# Antibody Fv design against Legionella TrbI

Target, the F pilus extension/retraction protein TrbI from Legionella: MNKVLSTVLSIGVPLLILQGFNFWLMKPKNIGTVDIVAITSEFVRNEAKNNHSKQEKETAIKSFSYRLEASLNELSRSQSLIILPKEAVIKGGTDYTQTVISMIQKEAES

Starting Fv, heavy (HC) and light (LC) chains each numbered sequentially: VH: EVQLVQSGAEVKKPGESLKISCKGSGYDFTKSIMHWVRQAPGQRLEWMGSIDAETGETAYNQKFKDRFVFSLDTSVSTAYLQISSLKAEDTAVYYCARKDSDYRLYWGQGTTVTVSS VL: DIQMTQSPSSVSASVGDRVTITCSASQGIDQRLNWYQQKPGKAPKLLIYHASLLQSGVPSRFSGSGSGTDFTLTISSLQPEDFATYYCQYNTVYDKTFGGGTKLEIK

Backbone model:
């Protein structure tokens, strides 16, 4: 009786833990949407209000591009998402546009 | 004009504690992140961590997750760094710092902490 | 943990010289690297962010390059006001690790 119980615990418990780990690794990705056009248009409008030199404008564009890409990469990783542009999805998916806007704004501050 | 004004220099003995203040003005304190950085004499800068004034969330450098506590009083736009059980190696200049959305860096004037017996 | 190694630890150069300072990361960090200038008794000043982007108000003689593990800061024509210590920094939300610094002395 004790030997059978010990064997079950020695083999069965580790197998259950390994199965749970495999399930966690194999979780399906969800679909999220982001309105890239809206985000980009807001940047362009804000940059047009600034009195920047040509070099300063080029730096701002590069910085925005890196922040947008970094924010999308982190969103995809942290939420296990396939991210689609808003126009590519007829119905469904969660809209992450405001989350990405917030992440872009906070990236420079963090 | 964005300003970060820190409390004055401290001379302490090992085992004591202290609390450094950093008052921010010229921006919306409640929508910002405050960073803490120290520099021991002749040493490199060390980022200690940050606190988000909007959410209260903290991020600590693993080296500083013991004995070092970040806090806020948003009613007076002030961030605090509390250091307990001071050691001689805590002798350094302590800075608060803020980055805006354009990567502009604003530093406090620094608080010199000397820990000696 | 990411380690940042700067070289050289110090350099002497003349006004007008081209100066290059290097920074190596112990693992790939993409372009998550900043460069700072610190003068004695002053807080550090951001020069370069995202490895190659020049901060507003920084003279164009400063430039940064690199990705992955190897990064450089270049001053194309050294000026007297460039005497300072320069630091690289790995920069993420939760890990901001500075290099050991490079002290630039003008001959």

All structures and effects reported here were computed, not measured.

## Trial 1: HC I33L + Y103E

The predicted binding outcome for HC I33L + Y103E (CDR-H1 and CDR-H3), relative to the starting design, was a loss. The pair reshaped an aliphatic side chain and replaced an aromatic with an acid. Neither design docked reliably, so contacts offered no explanation.

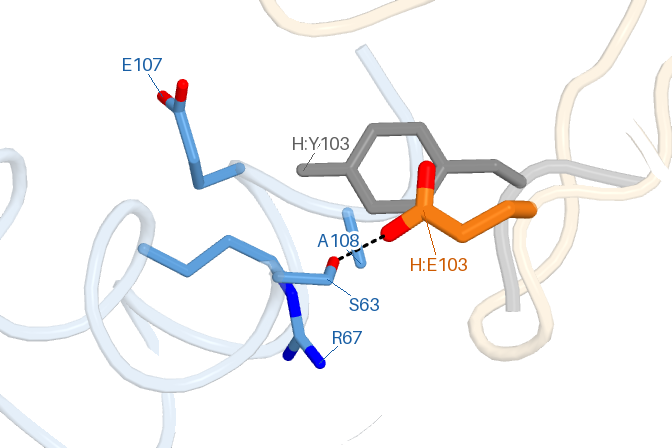
HC Y103E with target Ser63, Arg67, Glu107 and Ala108; the old side chain is gray, the new one orange and target residues blue. Each close-up shows one of several predicted models, with close polar atoms joined by dashes; only those that persist from model to model count as bonds in the text.

## Trial 2: LC L53G

For LC L53G, in CDR-L2, predicted affinity declined. Glycine removed a hydrophobic side chain and allowed more backbone freedom, but with placement still uncertain, neither could be blamed.

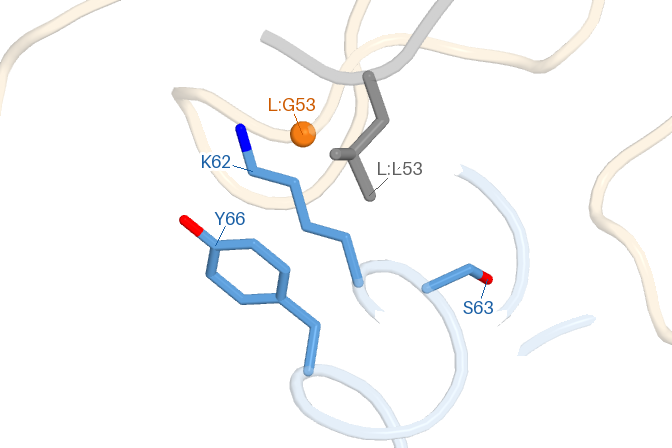
LC L53G with target Lys62, Ser63 and Tyr66.

## Trial 3: HC S32G

The binder carrying HC S32G, in CDR-H1, roughly matched the working design in modelled binding. Dropping this small polar side chain left the binding mode unresolved, and serine was retained.

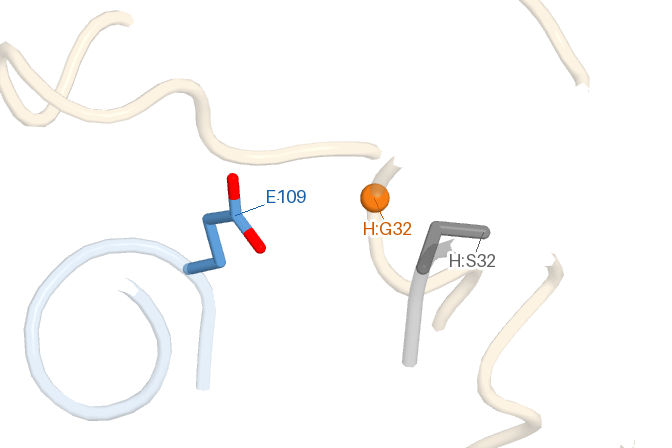
HC S32G with target Glu109.

## Trial 4: LC S56D

With LC S56D, in CDR-L2, predicted affinity slipped. The mutation added a negative charge, but no dependable complex showed what it faced.

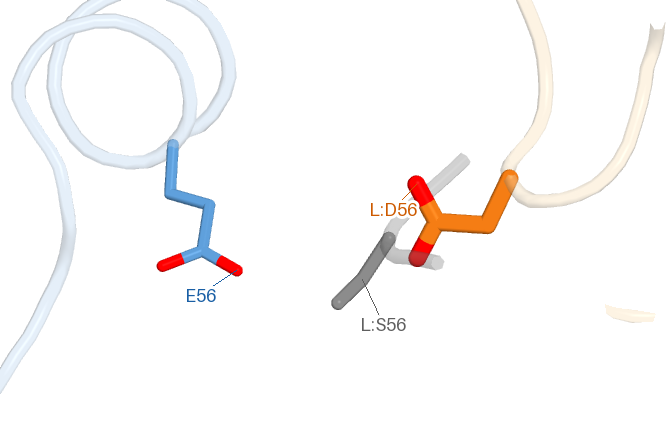
LC S56D with target Glu56.

## Trial 5: HC D52H + S101N

HC D52H + S101N, in CDR-H2 and CDR-H3, gave a predicted loss. An acid became an imidazole and a hydroxyl gave way to a larger amide. Docking remained too uncertain to interpret.

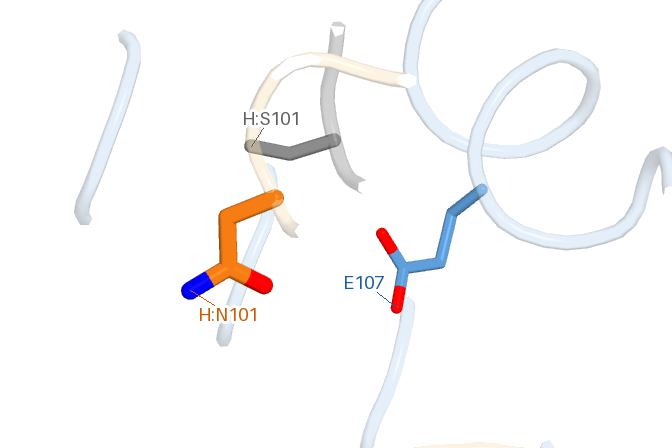
HC S101N with target Glu107, the old binder laid onto the new pose.

## Trial 6: LC Y49H + K96M

For LC Y49H + K96M, in the framework and CDR-L3, computed affinity fell. The pair shrank an aromatic ring and removed a positive charge, again without yielding a credible complex. The starting sequence remained the working design.

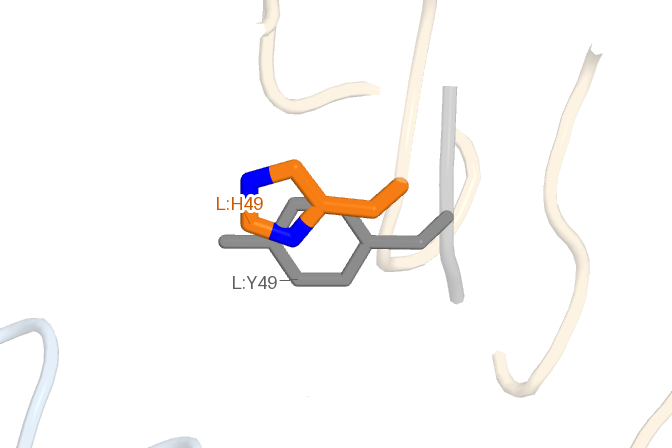
LC Y49H, the old binder laid onto the new pose, with no target residue near enough to draw.

## Trial 7: LC Q31H

The binder carrying LC Q31H, in CDR-L1, far outperformed the working design in predicted binding. A well-defined complex appeared, with LC His31 resting against target Tyr66 and hydrogen bonding to target Glu69. A flat ring that also donates hydrogen bonds plausibly suited this aromatic and acidic helix patch better than flexible glutamine. The mutation was carried forward.

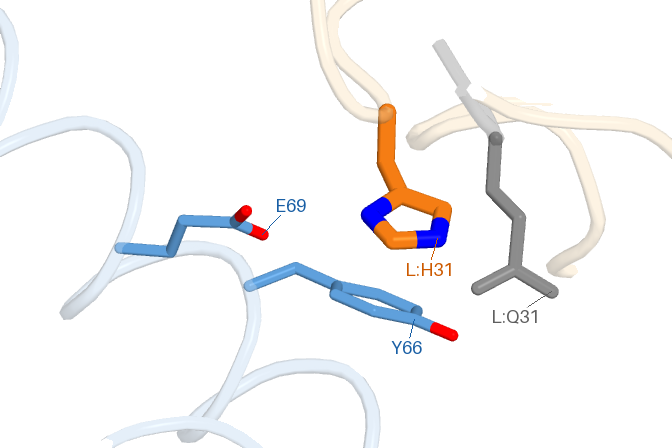
LC Q31H with target Tyr66 and Glu69.

## Trial 8: HC I33R + Y103Q

With HC I33R + Y103Q, predicted affinity dropped sharply. HC Ile33 had lain against target Glu109, while HC Tyr103 had hydrogen bonded to target Arg67 and Glu107 and packed against both and Ala108. The variant no longer docked reliably. Losing the ring was a plausible cause, though the arginine could also have contributed.

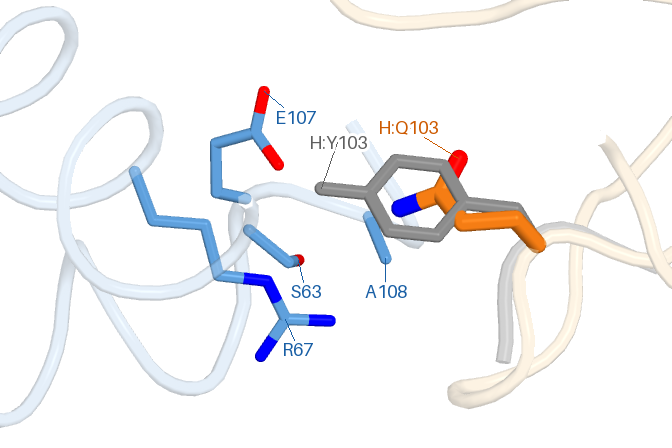
HC Y103Q with target Ser63, Arg67, Glu107 and Ala108, the variant laid onto the earlier design's pose.

## Trial 9: LC S52D + V93P

The predicted outcome for LC S52D + V93P, in CDR-L2 and CDR-L3, was a gain. LC Ser52 had only grazed target Tyr66, whereas aspartate packed against it and formed a hydrogen bond. LC Val93 had brushed target Ser110, whereas proline nestled against Lys106, Glu107 and Ser110.

The binder also shifted. LC Asp30 reached target Ala70 and HC Lys99 reached Ser110, while HC Ile33 and His35 lost their hold on the target's C-terminus. The fuller contacts at both mutated sites apparently outweighed this, and both mutations were kept.

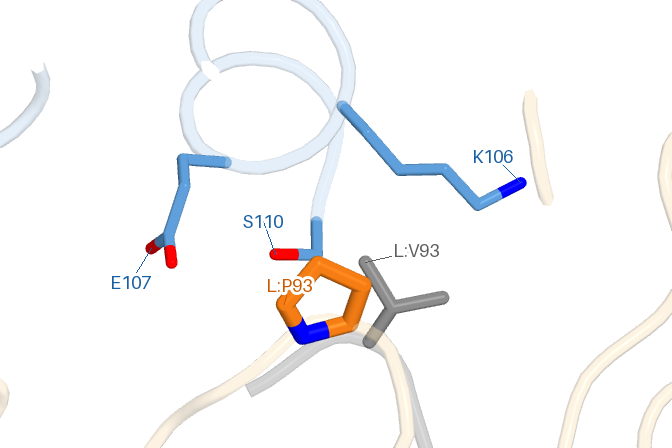
LC V93P with target Lys106, Glu107 and Ser110, the old binder laid onto the new pose.

## Trial 10: HC I33R + LC D52V

For HC I33R + LC D52V, predicted affinity declined. LC Val52 still touched target Tyr66 but could not hydrogen bond to it. HC Arg33 found no stable partner, although target Glu109 had been just within reach of the isoleucine, and LC Asp30 left target Ala70. The missing hydrogen bond may have mattered, but the mutations were not separated.

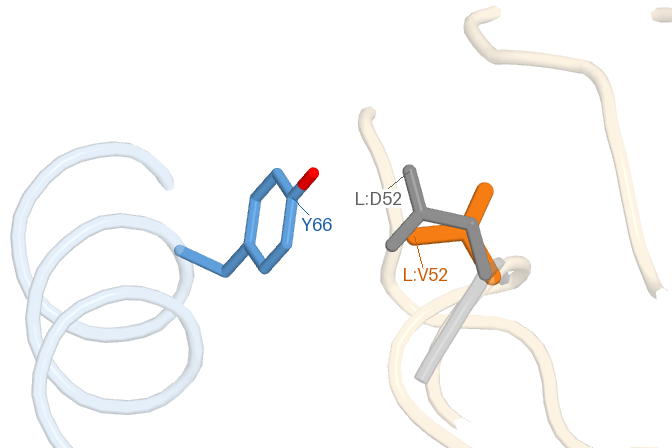
LC D52V with target Tyr66.

## Trial 11: LC Y49F + Y94F

The binder carrying LC Y49F + Y94F, in the framework and CDR-L3, about equalled the working design in modelled binding. LC Phe49 settled against target Thr59, which tyrosine had scarcely reached, while LC Phe94 gave up the tyrosine's contact with target Lys106. The effects may have cancelled, and neither mutation was kept.

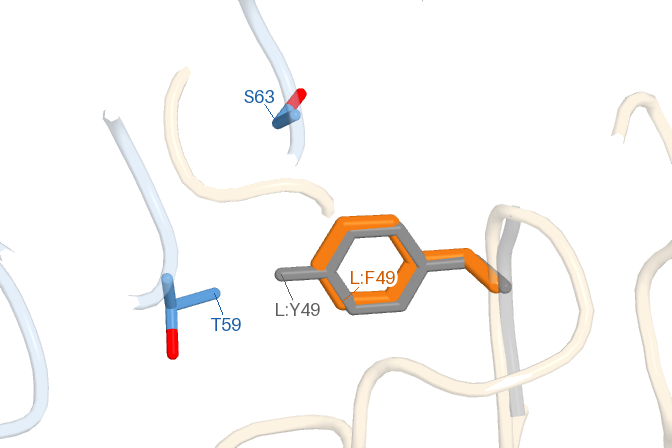
LC Y49F with target Thr59 and Ser63.

## Trial 12: HC I33L

With HC I33L alone, predicted affinity was preserved. Leucine, like isoleucine, only skimmed target Glu109, so moving the branch point added little. LC Asp30 no longer sat near the like-charged target Glu69, without evident benefit. The working design was unchanged.

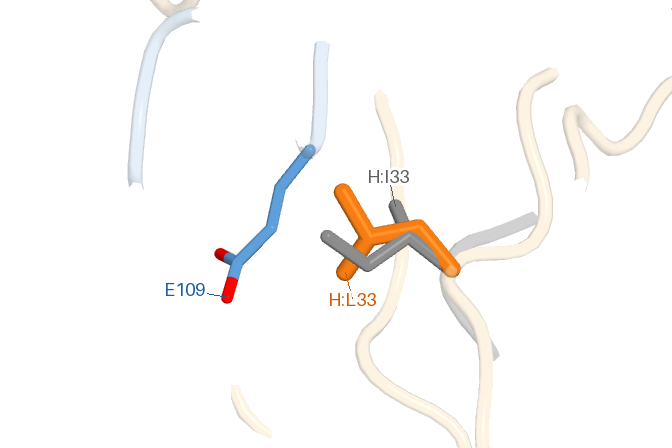
HC I33L with target Glu109.

## Trial 13: LC H31W + T92N

The predicted outcome for LC H31W + T92N, in CDR-L1 and CDR-L3, was a loss. LC Trp31 covered target Glu69 and Ala70 as well as Tyr66, while LC Asn92 lost threonine's faint contact with target Ser110. HC Ile33 and His35 regained the target's C-terminus, but HC Lys99 let go of Ser110 and LC Asp30 of Ala70. The larger ring may have displaced useful neighbouring contacts, though its effect was not isolated.

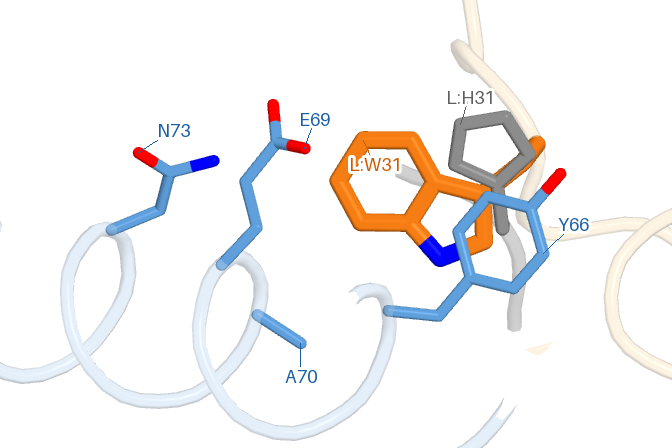
LC H31W with target Tyr66, Glu69, Ala70 and Asn73.

## Trial 14: LC D52Y

For LC D52Y, predicted affinity fell steeply. Aspartate's hydrogen bond and packing with target Tyr66 vanished, and the new ring only glanced off target Lys62. The binder shifted, restoring the HC Ile33 and His35 contacts but pulling LC Asp30 from target Ala70. The site appeared to prefer a compact hydrogen-bond acceptor to a bulky aromatic.

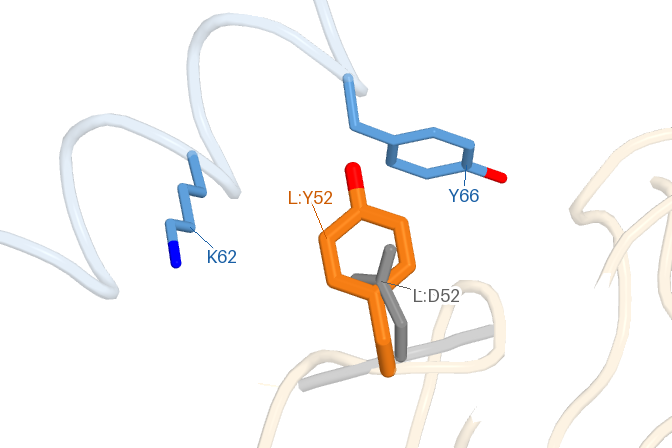
LC D52Y with target Lys62 and Tyr66.

## Trial 15: LC D30H

The binder carrying LC D30H, in CDR-L1, underperformed the working design in predicted binding. Aspartate had packed against target Ala70 and hydrogen bonded to Asn73, whereas histidine made only marginal contact with Glu69 and Asn73. LC Arg32 also left target Ala70. Removing the acid near Glu69 and gaining a salt bridge between HC Asp52 and target Lys106 apparently did not make up for the loosened loop.

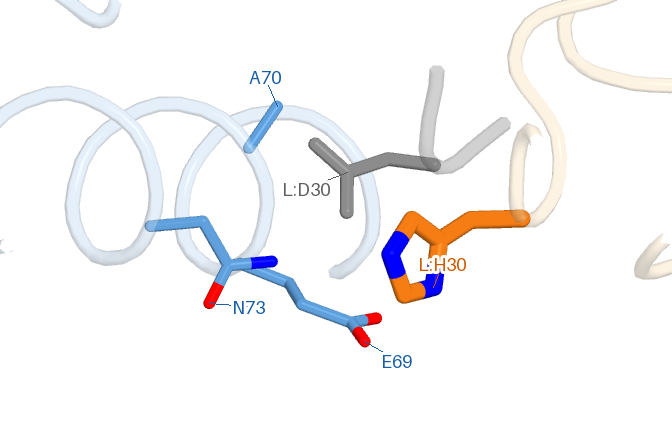
LC D30H with target Glu69, Ala70 and Asn73.

## Trial 16: HC I33L + LC T92P

With HC I33L + LC T92P, predicted affinity climbed. HC Leu33 now rested on target Ser110, which LC Pro93 released, and LC Pro92 had no lasting target contact. LC Asp30 gained a salt bridge to target Arg77 and escaped the repulsion from Glu69.

Because I33L alone had been neutral on this background, the proline seemed to make the difference, alone or with the leucine. It may have stiffened CDR-L3 and adjusted the fit indirectly. Both mutations were carried forward.

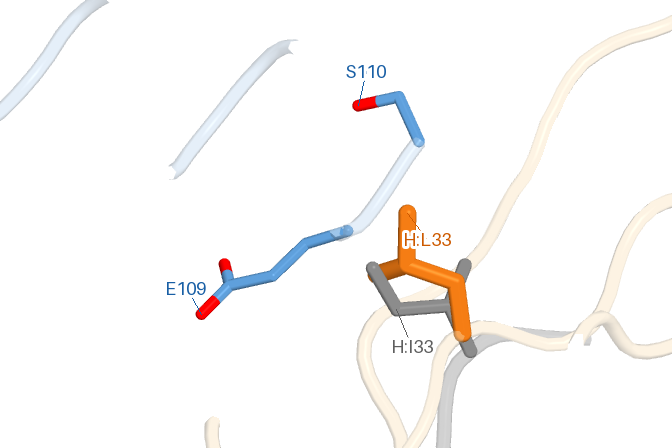
HC I33L with target Glu109 and Ser110.

## Trial 17: LC D30N + Y94F

The predicted outcome for LC D30N + Y94F was a large loss. Neutral LC Asn30 gave up the salt bridge to target Arg77, the hydrogen bond to Asn73 and the packing on Ala70. LC Phe94 again failed to hold target Lys106.

LC Arg32 also lost its salt bridges to target Glu74 and Glu107, and HC Lys99 its hydrogen bond to the Ala108 backbone, although HC Tyr103 gained contacts. Y94F had been tolerated in trial 11, which pointed to D30N without isolating it.

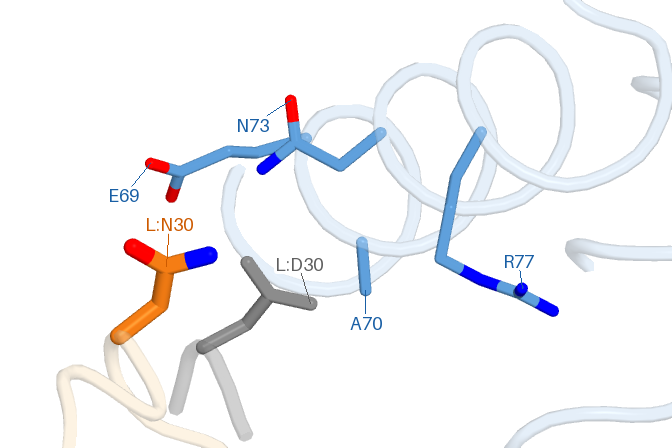
LC D30N with target Glu69, Ala70, Asn73 and Arg77.

## The resulting design

The best design came from trial 16 and combined HC I33L with LC Q31H + S52D + T92P + V93P. It had a confidently modelled interface and was predicted to bind far better than the start.

Its sequence: VH: EVQLVQSGAEVKKPGESLKISCKGSGYDFTKSLMHWVRQAPGQRLEWMGSIDAETGETAYNQKFKDRFVFSLDTSVSTAYLQISSLKAEDTAVYYCARKDSDYRLYWGQGTTVTVSS VL: DIQMTQSPSSVSASVGDRVTITCSASQGIDHRLNWYQQKPGKAPKLLIYHADLLQSGVPSRFSGSGSGTDFTLTISSLQPEDFATYYCQYNPPYDKTFGGGTKLEIK

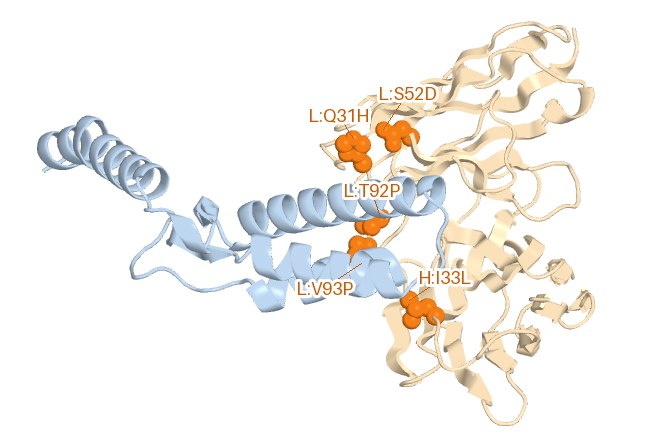
The whole final complex, target pale blue and binder pale orange, with side chains that differ from the start as orange spheres.

## What the target wants

The predictions favored an interface carried mainly by the light chain. Target Tyr66 was served by a modest ring at LC His31 and a compact acceptor at LC Asp52, with LC His50 and Leu53 covering the helix around Ser63. Farther along, an acid at LC position 30 suited target Asn73 and Arg77, while LC Arg32 paired with target Glu74 and Glu107.

Toward the target's C-terminus, the models favored prolines at LC positions 92 and 93, with Pro93 against Lys106 and Glu107 and LC Tyr94 against Lys106. HC Lys99 and LC Lys96 hydrogen bonded to the backbone of target Ala108 and Ser110, respectively, and the aliphatic HC Leu33 packed against Ser110.

The predictions argued against a bulky ring at LC position 52 and against giving up LC Asp30. Tryptophan at LC position 31, arginine at HC position 33 and replacement of HC Tyr103 were also disfavored, though each was tested only alongside another mutation.